Designing a minibinder for an Mth938-like domain

An arginine stands out on one helix of this target, an Mth938-like domain-containing protein. Its long, positively charged side chain lies at the edge of a site that also holds methionines, phenylalanines and a few acidic residues. The binder is a 71-residue protein with three helices. None of these binders has been made or tested, so every structure and binding effect here is computed.

Target sequence: MARQPQKHRRHPDGPVLFFGPEGPKNGIGEVGLPSKKAHFPGRAQIDTYGNGGFRFAGMSHRGSIIALPGGISEWAARDGTRLEKKDFSILEDSAELPEFLLIGTGRQIAFVEEEVRGYLRSLGISSDFMDTGAAVRTYNVMLAEDRSVGAALIAVE

Starting binder: MASFSFVDAALAFKSEMIERLQNDPGIDPEELYEELYRRFRVLVESSGADEEEAEEDFEALLEPVLEYFQR

At the start, the binder's first helix rests Val7 against target Val141 and Met142, Leu11 against Phe100, and Ile18 against Phe111 and Phe129. Its Asp8 forms a salt bridge with target Arg147, while its Lys14 pairs with Asp128 and hydrogen-bonds to the backbone of Phe129.

On the binder's third helix, Glu56 and Asp57 both pair with that prominent arginine, target Arg137. Binder Leu61 lies against target Met130, Tyr68 against Ile109 and Phe111, and Phe69 against Phe111. Each round tries one replacement in the working design, meaning the best binder so far, and is judged against it.

What happens in round 1, when P64V puts a valine in the binder's third helix?

Result: Predicted binding is much weaker, and the starting binder stays. Pro64 only grazes target Ile109 and Asp131, whereas valine presses against Ile109, Ala110 and Phe111. The binder shifts, bringing its Leu11 to target Asp128 and its Tyr68 into a hydrogen bond with Glu113. However, binder Val7 leaves Val141 and Met142, and the Glu56 salt bridge to target Arg137 breaks. The branched side chain seems to gain local packing by displacing more valuable contacts.

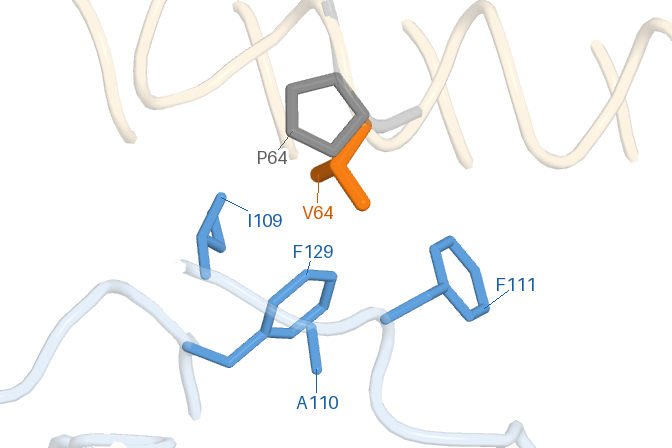
P64V near target Ile109, Ala110 and Phe111, with the old binder laid onto the new pose, the old side chain in gray, the new one in orange and target residues in blue. Throughout, dashed lines are the polar contacts of just the one model drawn; the text counts only contacts that most of the models share.

Round 2 tries E63G, one position earlier. How does the binder fare without this glutamate?

Result: It is predicted to bind more weakly, so Glu63 is retained. Neither residue keeps a lasting contact with the target, so the contacts leave the loss unexplained. Glycine's flexibility may make the helix less stable here.

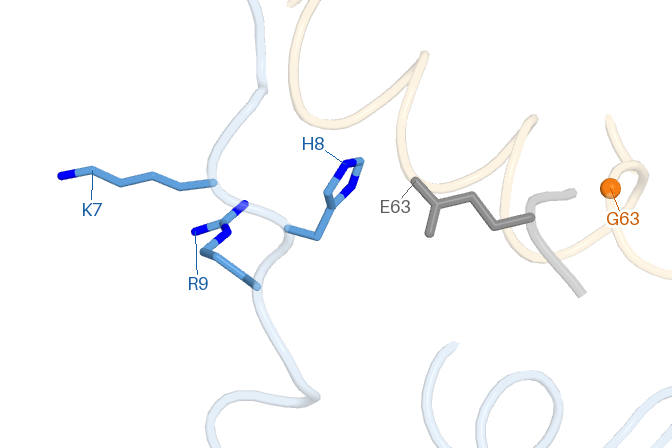
E63G with target Lys7, His8 and Arg9.

What does an aromatic ring do on the same helix, with E59Y in round 3?

Result: Predicted binding is about the same, and the replacement is set aside. Neither glutamate nor tyrosine holds on to the target. The pose moves and binder Ser5 gains a hydrogen bond to target Glu145, without any clear benefit.

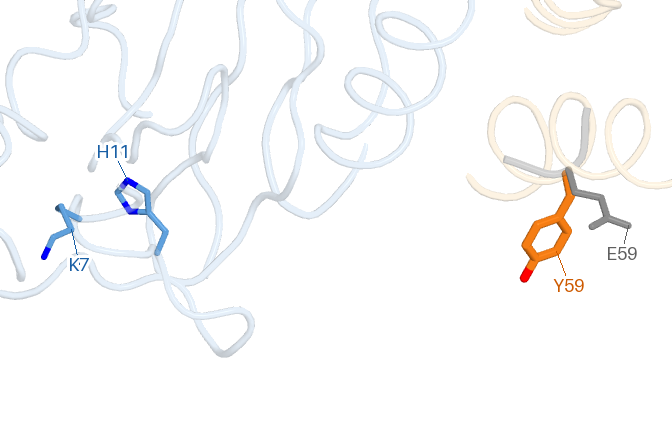
E59Y with target Lys7 and His11.

Round 4 moves to the binder's second helix with R38Y. What follows when tyrosine takes the place of arginine?

Result: The modelled interface is essentially unchanged, and Arg38 stays. Neither side chain engages the target steadily, which probably explains why losing the charge matters so little.

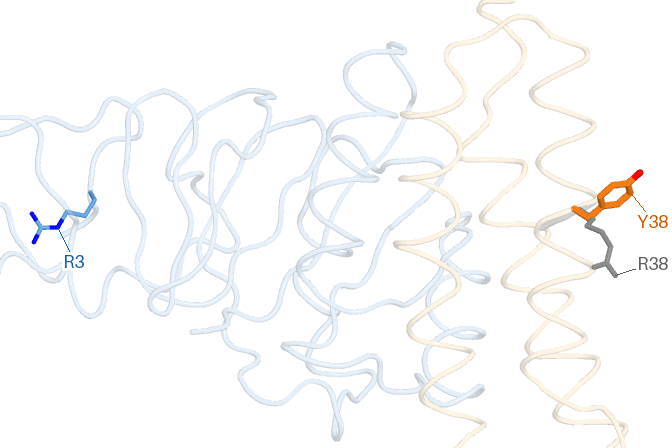
R38Y with target Arg3.

In round 5, V7F enlarges a hydrophobic residue on the first helix. How does the model respond?

Result: The binder is far less likely to bind, by the model, and the replacement is dropped. Valine fits against target Val141 and Met142, but with phenylalanine the binder cannot be placed reliably at all. The ring may be too large for that space, though there is no trustworthy structure to confirm it.

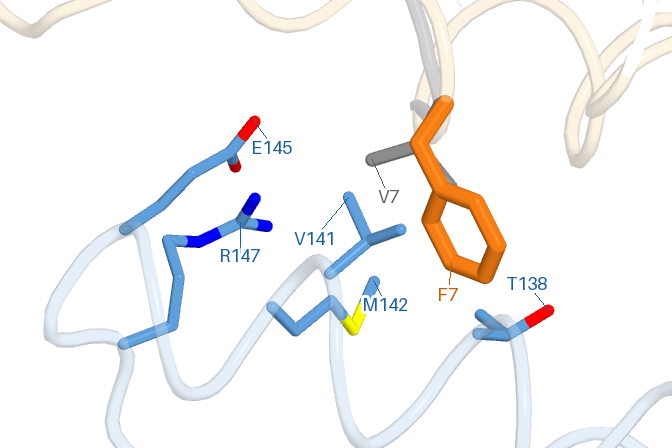
V7F laid onto the earlier design's pose, with target Thr138, Val141, Met142, Glu145 and Arg147.

What comes of F69Q in round 6, a polar residue near the end of the third helix?

Result: The modelled interface deteriorates sharply, so Phe69 remains. Its ring lies against target Phe111, and glutamine keeps no comparable contact. An amide is a poor substitute for a broad nonpolar face, and the loss suggests that this aromatic pairing helps anchor the helix.

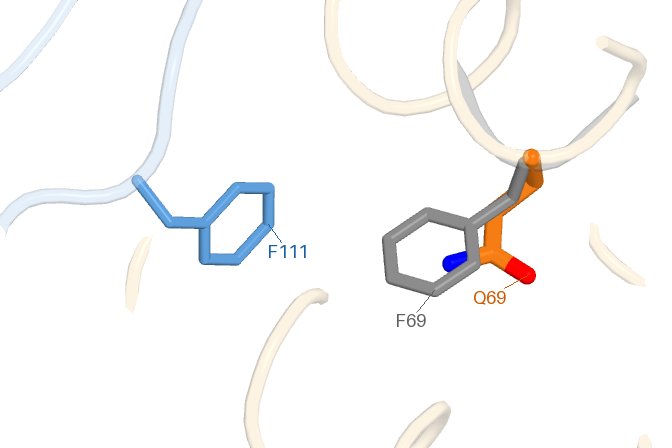
F69Q with target Phe111.

Round 7 exchanges an acid for a hydrophobic residue on the second helix. What is the effect of E34L?

Result: Predicted binding hardly moves, and Glu34 is kept. Leucine, like the glutamate before it, finds no regular partner on the target. A greasy side chain generally helps only when it has a surface to bury against.

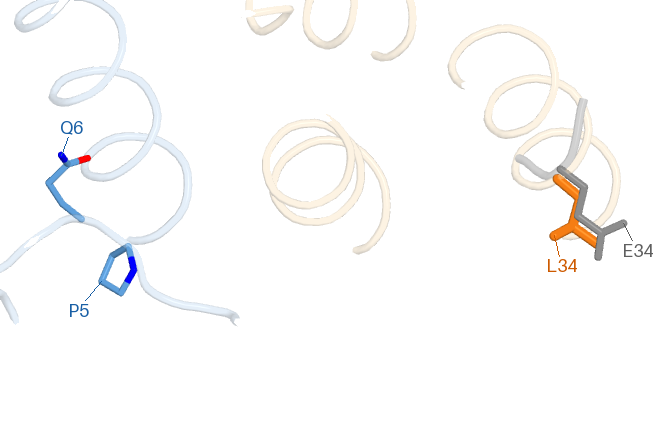
E34L with target Pro5 and Gln6.

How about reversing a charge on that helix, with E30R in round 8?

Result: The replacement is computed to be roughly neutral and is not adopted. Neither charge forms a persistent contact with the target. The starting binder is still the working design.

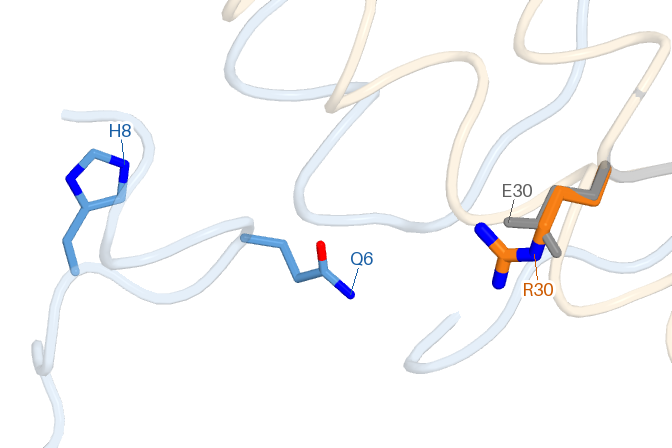
E30R with target Gln6 and His8.

Round 9 returns to the third helix with P64G. What happens when this position has no side chain?

Result: The binder is predicted to bind more tightly, and P64G enters the working design. Glycine brushes target Ile109 and Asp131 just as proline does, while binder Ser5 gains a hydrogen bond to target Glu145. That bond brings no clear gain in round 3, so it is a doubtful explanation alone. Taken with the valine result, this suggests that a small residue lets the helix settle against the target. Removing proline's backbone constraint may also help.

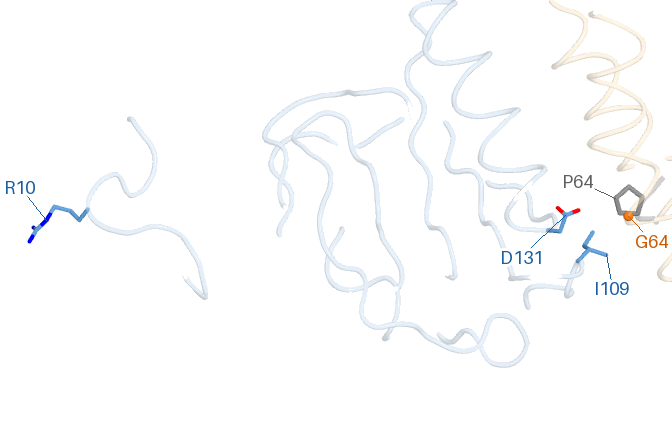
P64G with target Arg10, Ile109 and Asp131.

What does Q22M, toward the end of the first helix, do in round 10?

Result: Predicted binding is much as before, so Gln22 stays. Glutamine makes only glancing contact with target Phe111, and methionine does not settle against the target. The original contact apparently contributes little.

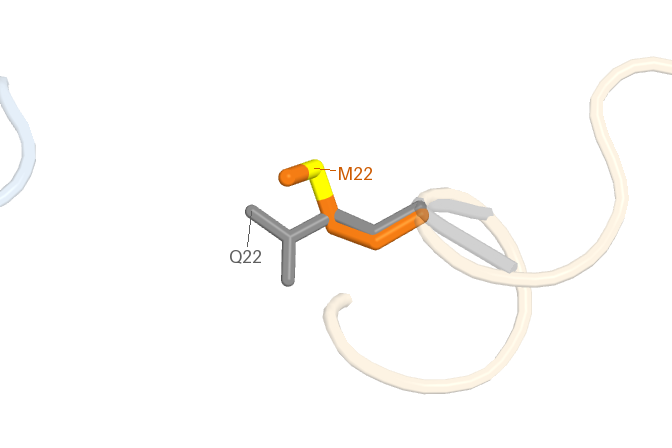
Q22M with the old binder laid onto the new pose and no target residue close enough to draw.

Round 11 tests L61F in the middle of the third helix. How does a ring compare with leucine?

Result: The replacement is computed to be strongly unfavorable and is discarded. Phenylalanine keeps leucine's contact with target Met130 and also reaches Thr138. Meanwhile, binder Val7 loses target Met142, and binder Ser5 loses its bond to Glu145. Extra bulk on the third helix plausibly disturbs the seating of the first.

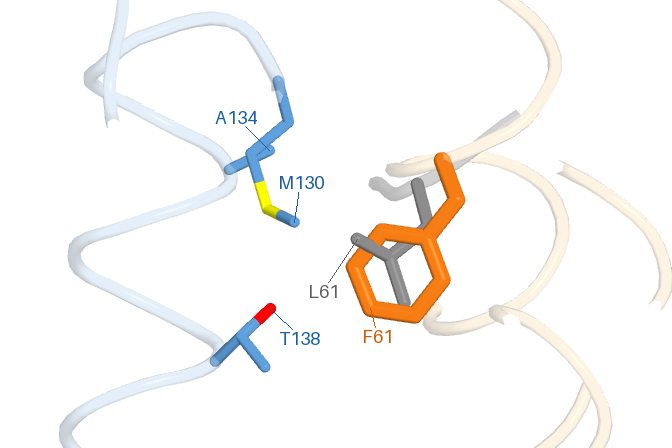
L61F with target Met130, Ala134 and Thr138.

What changes when S3R puts a long, positive side chain in the binder's opening loop in round 12?

Result: The binder is about as likely to bind as before, by the model, and Ser3 is retained. Serine has no stable partner, while arginine leans on target Glu145 and hydrogen-bonds to its backbone. These peripheral contacts may be too exposed to water to repay the cost of holding a flexible side chain still.

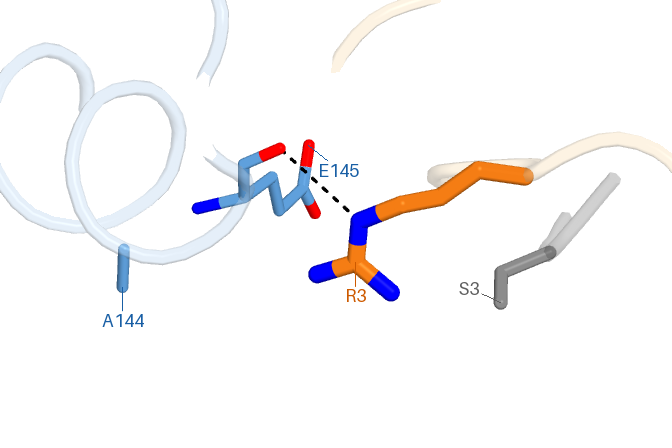
S3R with target Ala144 and Glu145.

Round 13 offers a flexible, unbranched side chain with L61M. How does it do?

Result: Predicted binding is weaker, though the loss is smaller than with phenylalanine, and Leu61 stays. Methionine also keeps target Met130 and adds Thr138. Both replacements reach farther than leucine and fare worse, suggesting that its compact, branched shape suits this space.

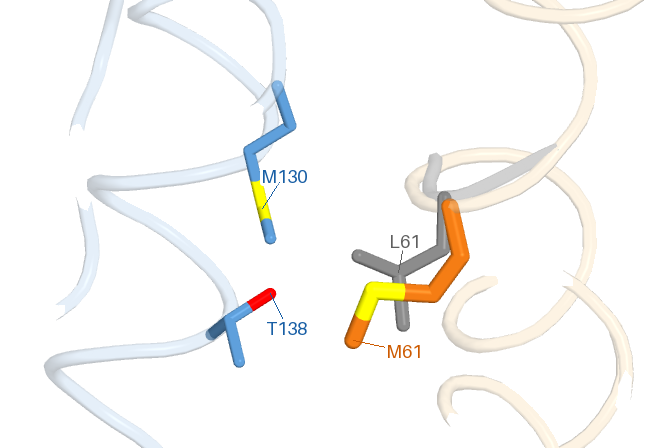
L61M with target Met130 and Thr138, the old binder laid onto the new pose.

In round 14, D57L swaps an acid on the third helix for a hydrophobic residue of similar shape. What is the outcome?

Result: The modelled interface improves, and D57L joins P64G in the working design. Aspartate's salt bridge to target Arg137 gives way to leucine packing against Arg137 and Thr138. Binder Phe6 now meets target Val141 and binder Ala60 meets Ala134, although the Ser5 bond to Glu145 disappears. Arginine has a nonpolar stem as well as a charged tip. Leucine probably covers that stem while binder Glu56 continues to pair with the charge.

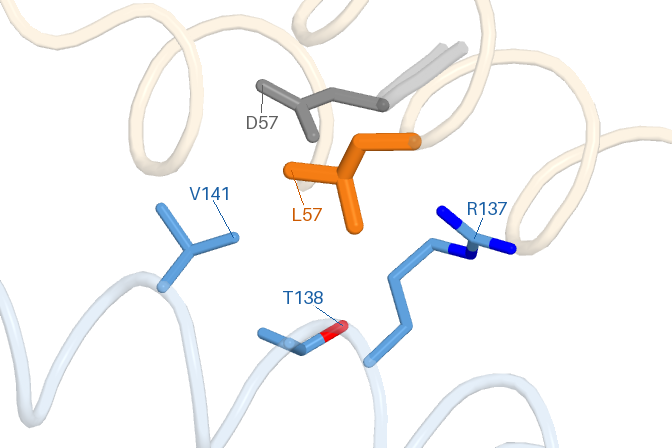
D57L with target Arg137, Thr138 and Val141.

What happens in round 15, when F6S removes a ring from the first helix?

Result: Predicted binding holds about level, and the working design keeps Phe6. Serine gives up the ring's contact with target Val141, but binder Glu53 and Leu57 now touch that valine. Leu57 leaves target Thr138, and binder Glu56 packs against Arg137. These adjustments may compensate for the missing ring.

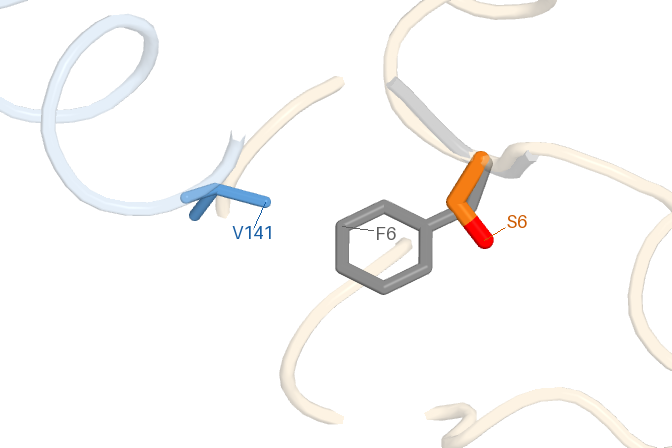
F6S with target Val141.

Round 16 introduces a positive charge next door with V7K. How does lysine compare with valine?

Result: The binder is predicted to bind far more weakly, so Val7 remains. The model finds no dependable arrangement of the complex to succeed valine's fit against target Val141 and Met142. A charge would be costly to bury there, but uncharged phenylalanine also fares badly, so size may be the shared problem.

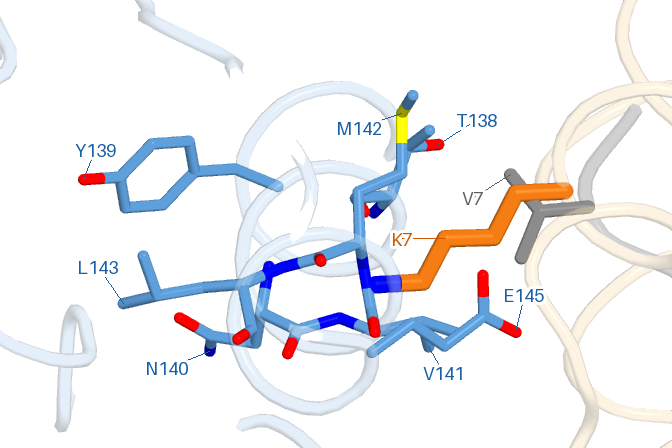
V7K laid onto the earlier design's pose, with nearby target residues including Thr138, Val141, Met142 and Glu145.

The best design overall carries D57L/P64G. Its predicted binding is much stronger than that of the starting binder, and the model is confident about its interface.

Final binder: MASFSFVDAALAFKSEMIERLQNDPGIDPEELYEELYRRFRVLVESSGADEEEAEELFEALLEGVLEYFQR

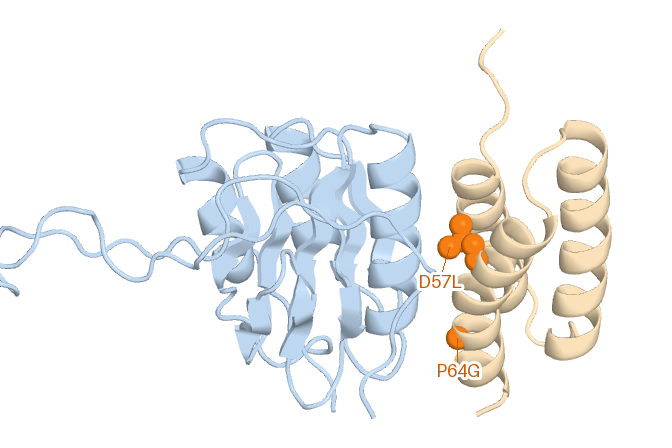
The whole final complex, with the target in pale blue, the binder in pale orange and the side chains that differ from the start as orange spheres.

For this target, the predictions favor closely fitted nonpolar side chains on the binder's first and third helices. Position 7 suits a small hydrophobic residue, valine, against target Val141 and Met142. Position 61 suits leucine against Met130, and position 69 an aromatic ring against Phe111. At position 57, leucine against target Arg137 and Thr138 is preferred to an acid, and at 64 glycine does best of the residues tried.

The modelled interface also uses binder Leu11, Ile18, Ala60 and Tyr68 for packing, with salt bridges from binder Asp8, Lys14 and Glu56 to target Arg147, Asp128 and Arg137, respectively. These binder positions are never varied, so their individual worth is unknown.

The predictions argue against bulk or charge at binder position 7, longer side chains at 61, glycine at 63, valine at 64 and glutamine at 69. The replacements on the second helix and at the rim make little difference. An added contact is most promising when it leaves the central hydrophobic contacts in place.